The target is a Clan AA aspartic protease from the TACK group.

Target sequence: MILPRFIGLTPAIELIIKNPFTGRAYPERGSVVAIIDTGYEGFLLIPSDVFDTTFGELESERRELILADGRKVRSRGVFGETILEPYVVDGFIETVEGVNEFVVGAEFLESFKLELDYCTKTARLELCPQHLLY

Starting nanobody (VHH), numbered sequentially along the chain: QVQLVESGGGMVQPGGSLRLSCAASGFTISDYSMSWVRRAPGKGPEWVSTISDRRGRIDYADSVKGRFTISRDNAKNTLYLQMNSLKPEDTALYYCAKMSGPFPEGGLYWGQGTQVTVSS

Every structure and every effect on binding here is a computational prediction rather than a measurement.

## Variant 1: D59N and S100R

Does pairing D59N in CDR2 with S100R in CDR3 do anything to binding at all? Yes, it is predicted to weaken it.

In the starting design, our first baseline, binder Asp59 has no stable partner on the target, while Ser100 hydrogen-bonds to target Glu81 through both backbone and side chain. The variant cannot be placed on the target reliably, so its contacts are unknown, and this pair alone cannot show which mutation is responsible. Neither is kept.

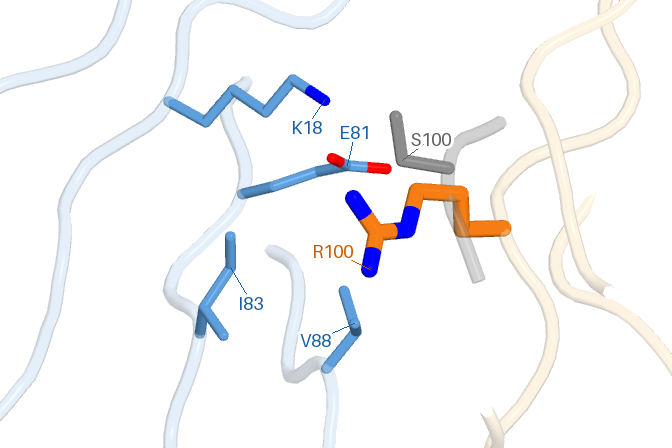
S100R is shown with the old side chain in gray, the new one in orange, and target Lys18, Glu81, Ile83 and Val88 in blue. Here and below, any dashes link polar atoms that lie close in one sampled model; a bond that most other predictions lack is treated as absent in the text.

## Variant 2: S100R

What happens to affinity when S100R is introduced alone? Predicted affinity falls sharply.

Arginine might seem a natural partner for target Glu81, but again no dependable binding arrangement emerges. A plausible reading is that its long, charged side chain cannot fit where the small serine makes close hydrogen bonds. The baseline stays.

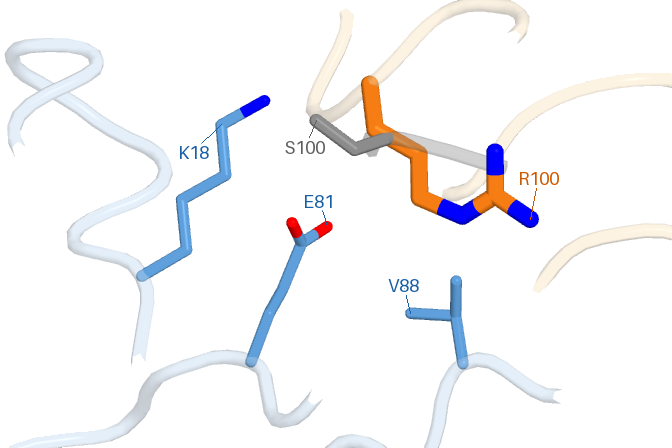
S100R is shown with target Lys18, Glu81 and Val88.

## Variant 3: S33Y

Would S33Y in CDR1 be a step backward for this binder? No, the prediction is more like standing still.

Binder Ser33 only grazes target Asp90, whereas tyrosine rests against it. An aromatic ring probably gains little from lying against a charged carboxylate, so more contact need not mean a better design. Serine stays.

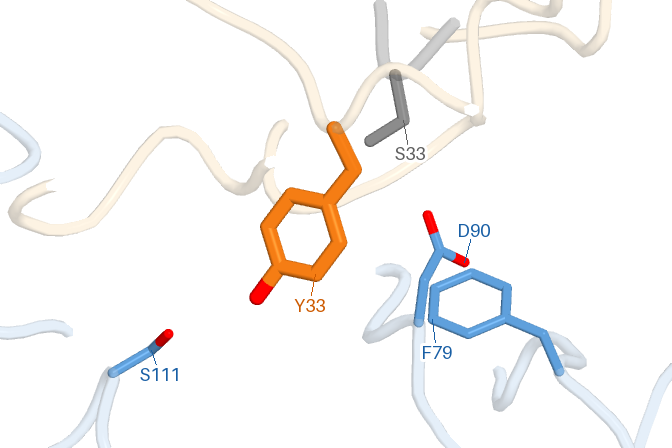
S33Y is shown with target Phe79, Asp90 and Ser111.

## Variant 4: D53S and S100A

Do D53S in CDR2 and S100A in CDR3 change binding at all? Not really, the pair is computed to be neutral.

Binder position 53 goes from no lasting contact to a faint one with target Tyr134. Binder Ala100 gives up serine's hydrogen bonds to target Glu81, and its backbone bonds to target Asp90 instead. Set beside the arginine result, this suggests that small size matters more at position 100 than the hydroxyl does, although the mutations could be offsetting each other. Neither is carried forward.

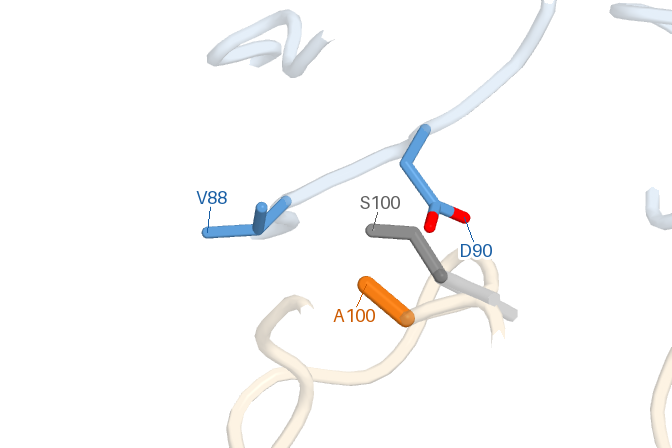
S100A is shown with target Val88 and Asp90, with the old binder overlaid on the new pose.

## Variant 5: S52R and P102R

What happens to affinity with S52R in CDR2 and P102R in CDR3? Predicted affinity rises.

Binder Ser52 has no regular partner, but arginine reaches target Asp90, lying against it, forming a salt bridge and hydrogen-bonding to its backbone. A long, positive side chain is well suited to an acid that serine cannot reach. Binder Arg102, like the proline before it, only brushes target Pro86 and Val88. The contacts point toward Arg52, but no variant separates the two mutations. Both enter the new baseline.

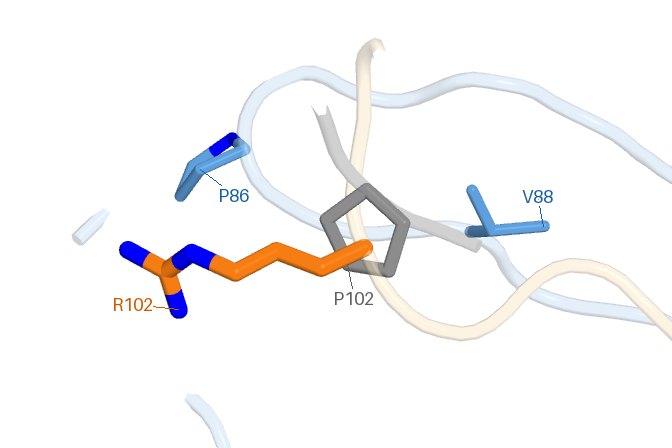
P102R is shown with target Pro86 and Val88.

## Variant 6: T50Y and G101M

Would T50Y in CDR2 with G101M in CDR3 be a step backward? Yes, modelled binding becomes much worse.

In the baseline, binder Thr50 sits against target Phe79, and binder Gly101 lightly touches target Val88. Both replacements are much bulkier, and the variant has no trustworthy pose from which to read contacts. Crowding at either site, or both, is a reasonable guess. The pair is dropped.

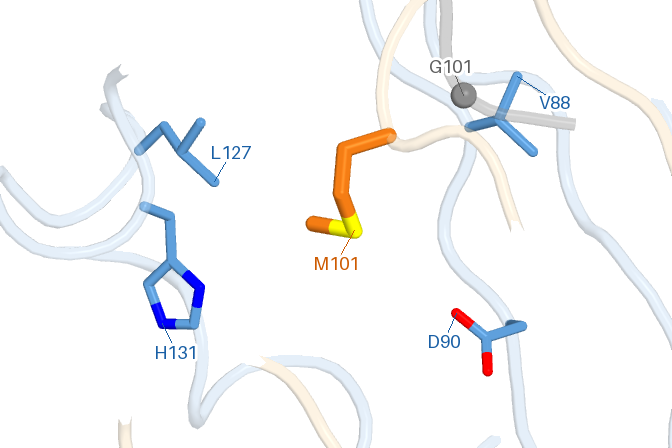
G101M is shown with target Val88, Asp90, Leu127 and His131.

## Variant 7: D31T

Does D31T in CDR1 do anything to binding? Not really, it is predicted to be neutral.

Aspartate and threonine both make only glancing contact with target Tyr134. Binder position 31 seems to lie at the rim of the interface, where removing a negative charge matters little. The baseline keeps Asp31.

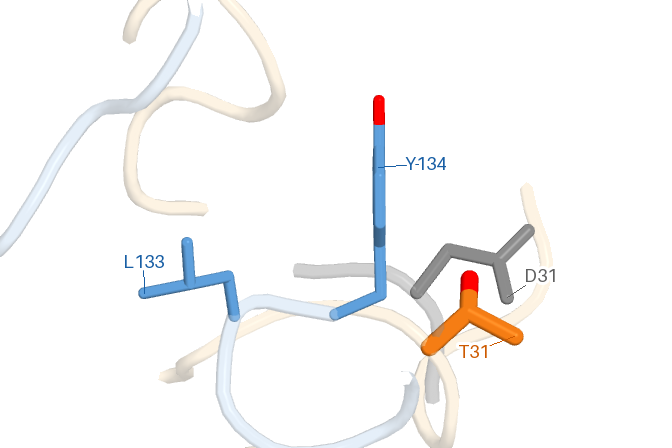
D31T is shown with target Leu133 and Tyr134.

## Variant 8: G101S and L108F

What happens to affinity when CDR3 receives G101S and L108F? Computed affinity holds steady.

Binder Ser101 skims target Val88 as glycine does, and binder Phe108 takes over leucine's contacts with target Pro20 and Phe21. Elsewhere, binder Ser33 loses a hydrogen bond to target Asp90, and binder Met99 loses contact with target Pro20. The larger ring finds no new partner, and the pair is not kept.

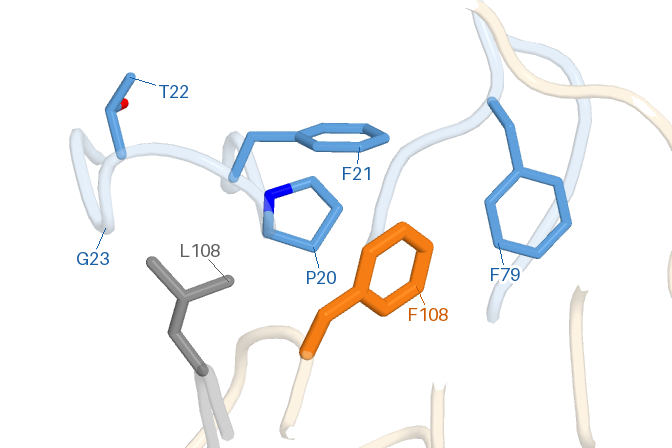
L108F is shown with target Pro20, Phe21, Thr22, Gly23 and Phe79.

## Variant 9: L108A

Would L108A in CDR3 set this binder back? No, it is a large predicted step forward.

Binder Leu108 leans on target Pro20 and Phe21. Alanine keeps the Phe21 contact and forms a hydrogen bond between its own backbone and that of Pro20, while binder Met99 gains contact with target Phe21. The likely explanation is that a short side chain lets the main chain approach this target loop, which neither leucine nor phenylalanine appears to allow. L108A joins the baseline.

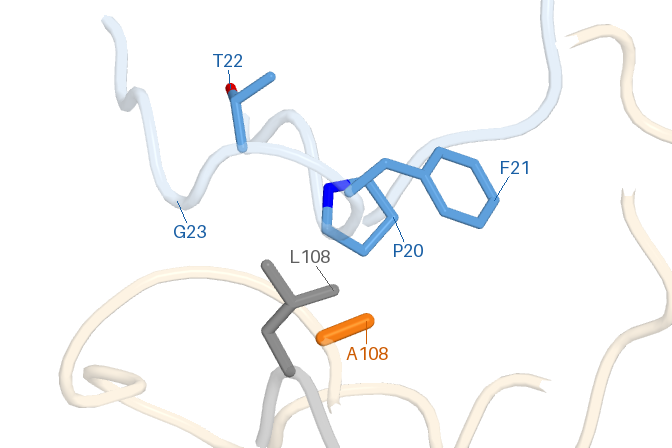
L108A is shown with target Pro20, Phe21, Thr22 and Gly23.

## Variant 10: T50A

Does T50A in CDR2 make any difference to binding? Yes, it is expected to weaken it.

Both threonine and alanine sit against target Phe79, so the contacts alone do not explain the loss. Threonine's branched side chain may fill the space beside the ring more snugly, or help support the binder's own structure. Thr50 stays.

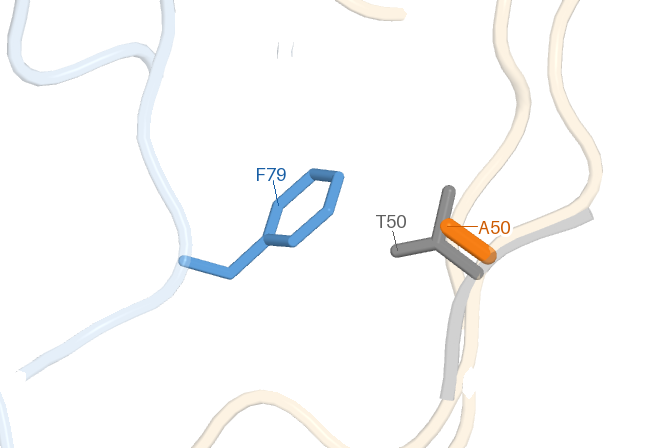
T50A is shown with target Phe79.

## Variant 11: R57Y and A97L

How does affinity respond to R57Y in CDR2 together with A97L in CDR3? It falls steeply in the prediction.

Binder Arg57 forms a salt bridge with Glu110 on a target helix, and the uncharged tyrosine finds no lasting partner. Binder Leu97 presses against target Phe21, which alanine hardly reaches, and binder Arg54 gains contact with target Leu133. However, both gains of variant 9 disappear: the bond from binder Ala108 to target Pro20, and the contact of binder Met99 with target Phe21. The lost charge pair and crowding near Phe21 could each contribute. Neither mutation is kept.

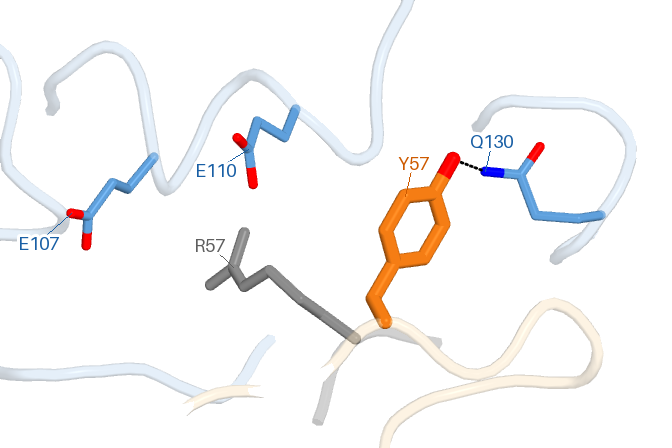
R57Y is shown with target Glu107, Glu110 and Gln130.

## Variant 12: G101L

Would G101L in CDR3 be a step backward? Yes, predicted binding worsens greatly.

Binder Gly101 only just meets target Val88. Leucine contacts target Tyr87, Phe112 and Leu127, but the binder now adopts a different pose, so these are not simply additions to the old interface. The original arrangement probably lacks room for a large side chain here, which also fits the paired results with methionine and serine. Glycine stays.

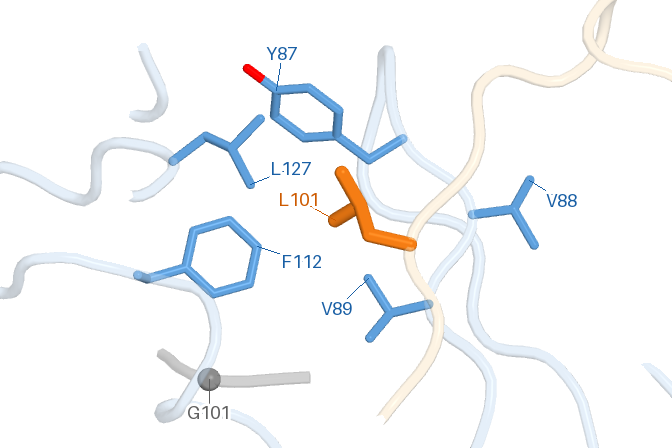
G101L is shown with target Tyr87, Val88, Val89, Phe112 and Leu127, with the old binder overlaid on the new pose.

## Variant 13: S100K and P104K

Do S100K and P104K in CDR3 affect binding at all? Yes, they are computed to weaken it.

Binder Ser100 hydrogen-bonds to target Lys18 and Glu81 in this baseline, whereas lysine holds no stable contact. Binder position 104 trades a faint touch on target Lys18 for one on target Ile83. Binder Ser33 also loses its bond to target Asp90, and binder Met99 leaves target Phe79. Long, positive side chains again seem unsuited to position 100, though losing proline's rigidity may also unsettle the loop. The baseline is unchanged.

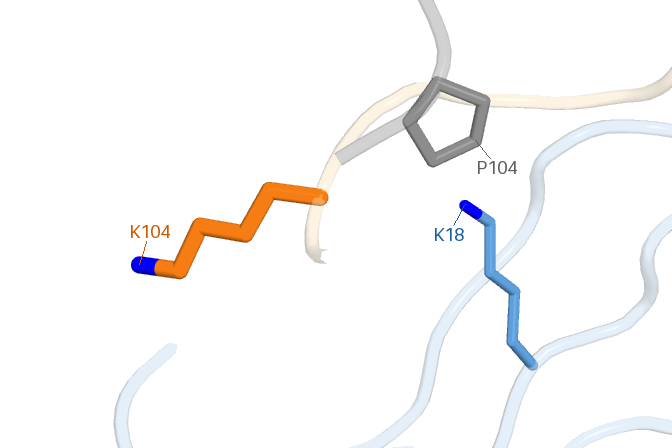
P104K is shown with target Lys18, with the old binder overlaid on the new pose.

## Variant 14: G106S and G107N

What happens to affinity when G106S and G107N are introduced into CDR3? Modelled affinity rises.

The two binder glycines only skim the target loop around Gly23. After the change, the backbone of binder Ser106 hydrogen-bonds to target Lys18, and binder Asn107 bonds to the backbone of target Gly23. Binder Arg102 also settles against target Tyr87. Replacing flexible glycines may steady CDR3 while supplying a polar partner for the target's exposed backbone. Both mutations enter the baseline.

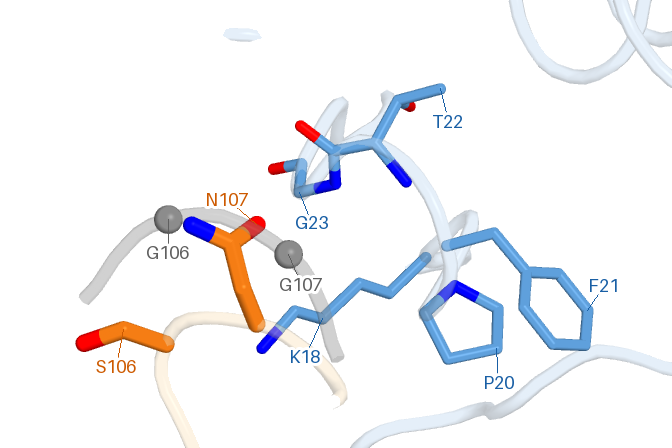
G106S and G107N are shown with target Lys18, Pro20, Phe21, Thr22 and Gly23.

## Variant 15: N107P

Would N107P in CDR3 cost this binder ground? Yes, binding is predicted to worsen.

Proline lies against target Gly23 but cannot donate the hydrogen bond that asparagine provides. Farther along the loop, binder Arg102 loses its contact with target Tyr87 and its backbone bond with target Val88, and binder Phe103 parts from target Pro86. Proline's constrained backbone may pull CDR3 out of its preferred shape. Asn107 stays.

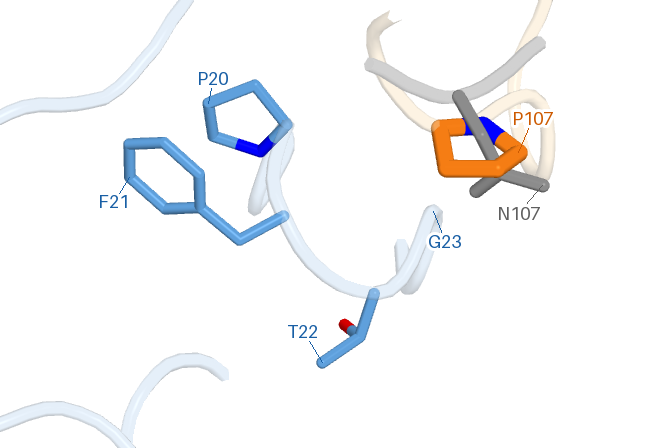
N107P is shown with target Pro20, Phe21, Thr22 and Gly23.

## Variant 16: S106G

Does S106G, which restores a CDR3 glycine, do anything to binding? Yes, it weakens it in the prediction.

The backbone bond to target Lys18 survives, so it cannot explain the difference. Binder Met99, Ser100 and Arg102 lose their packing with target Phe21, Val88 and Tyr87, respectively. In exchange, binder Asp53 meets target His131 and binder Ser100 bonds to target Lys18, apparently without making up the loss. This single reversal shows that Ser106 contributes, perhaps by shaping the loop, and it is retained.

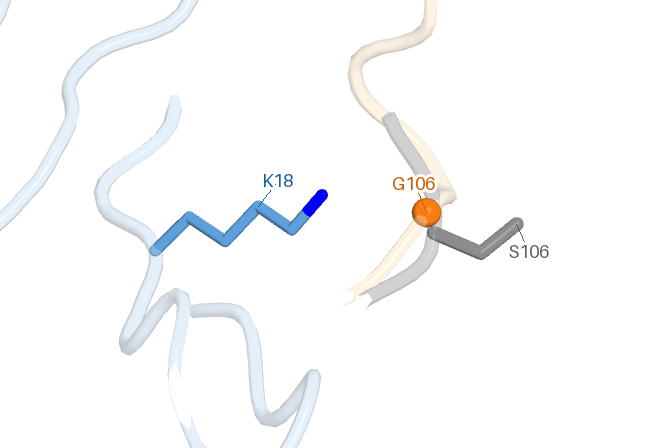
S106G is shown with target Lys18.

## The best design

Variant 14 is the best overall. It carries S52R, P102R, G106S, G107N and L108A, and is predicted to bind far better than the starting design, with a confidently modelled interface.

Final sequence: QVQLVESGGGMVQPGGSLRLSCAASGFTISDYSMSWVRRAPGKGPEWVSTIRDRRGRIDYADSVKGRFTISRDNAKNTLYLQMNSLKPEDTALYYCAKMSGRFPESNAYWGQGTQVTVSS

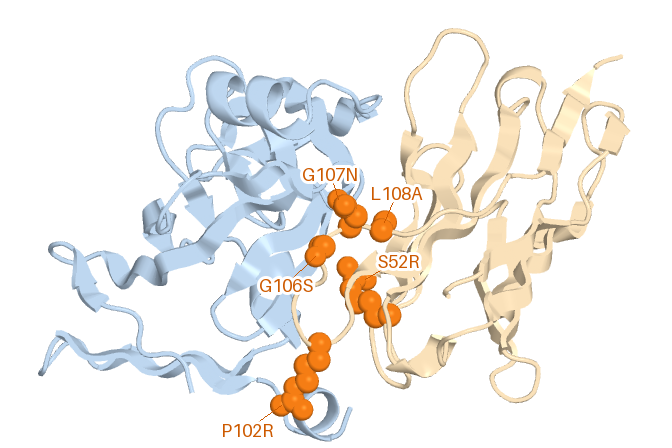
The whole final complex is shown with the target in pale blue, the binder in pale orange, and the side chains that differ from the start as orange spheres.

## What this target wants from a binder

The predictions favor close, largely nonpolar packing around two target rings. Target Phe21 is met by binder Val37, Met99 and Trp110, and target Phe79 by binder Trp47, Thr50, Arg52 and Met99. Binder framework residues 43 to 46 also lie along target Leu58 and Glu59, although no variant tests the framework.

In CDR2, the favored design has arginines at positions 52 and 57 to pair with target Asp90 and Glu110, though each is only tested alongside another mutation. Threonine is preferred to alanine at position 50.

In CDR3, the predictions favor small residues at 100 and 101, near target Glu81 and Val88, followed by Arg102, whose backbone pairs with that of target Val88. Binder Ser106, Asn107 and Ala108 supply hydrogen bonds to target Lys18, Gly23 and Pro20, and shortening residue 108 to alanine gives the largest predicted gain.

The predictions argue against long, positive side chains at binder position 100, bulk at 101, glycine at 106 and proline at 107. On this surface, they tend to reward side chains that let the CDR3 backbone lie close to the target.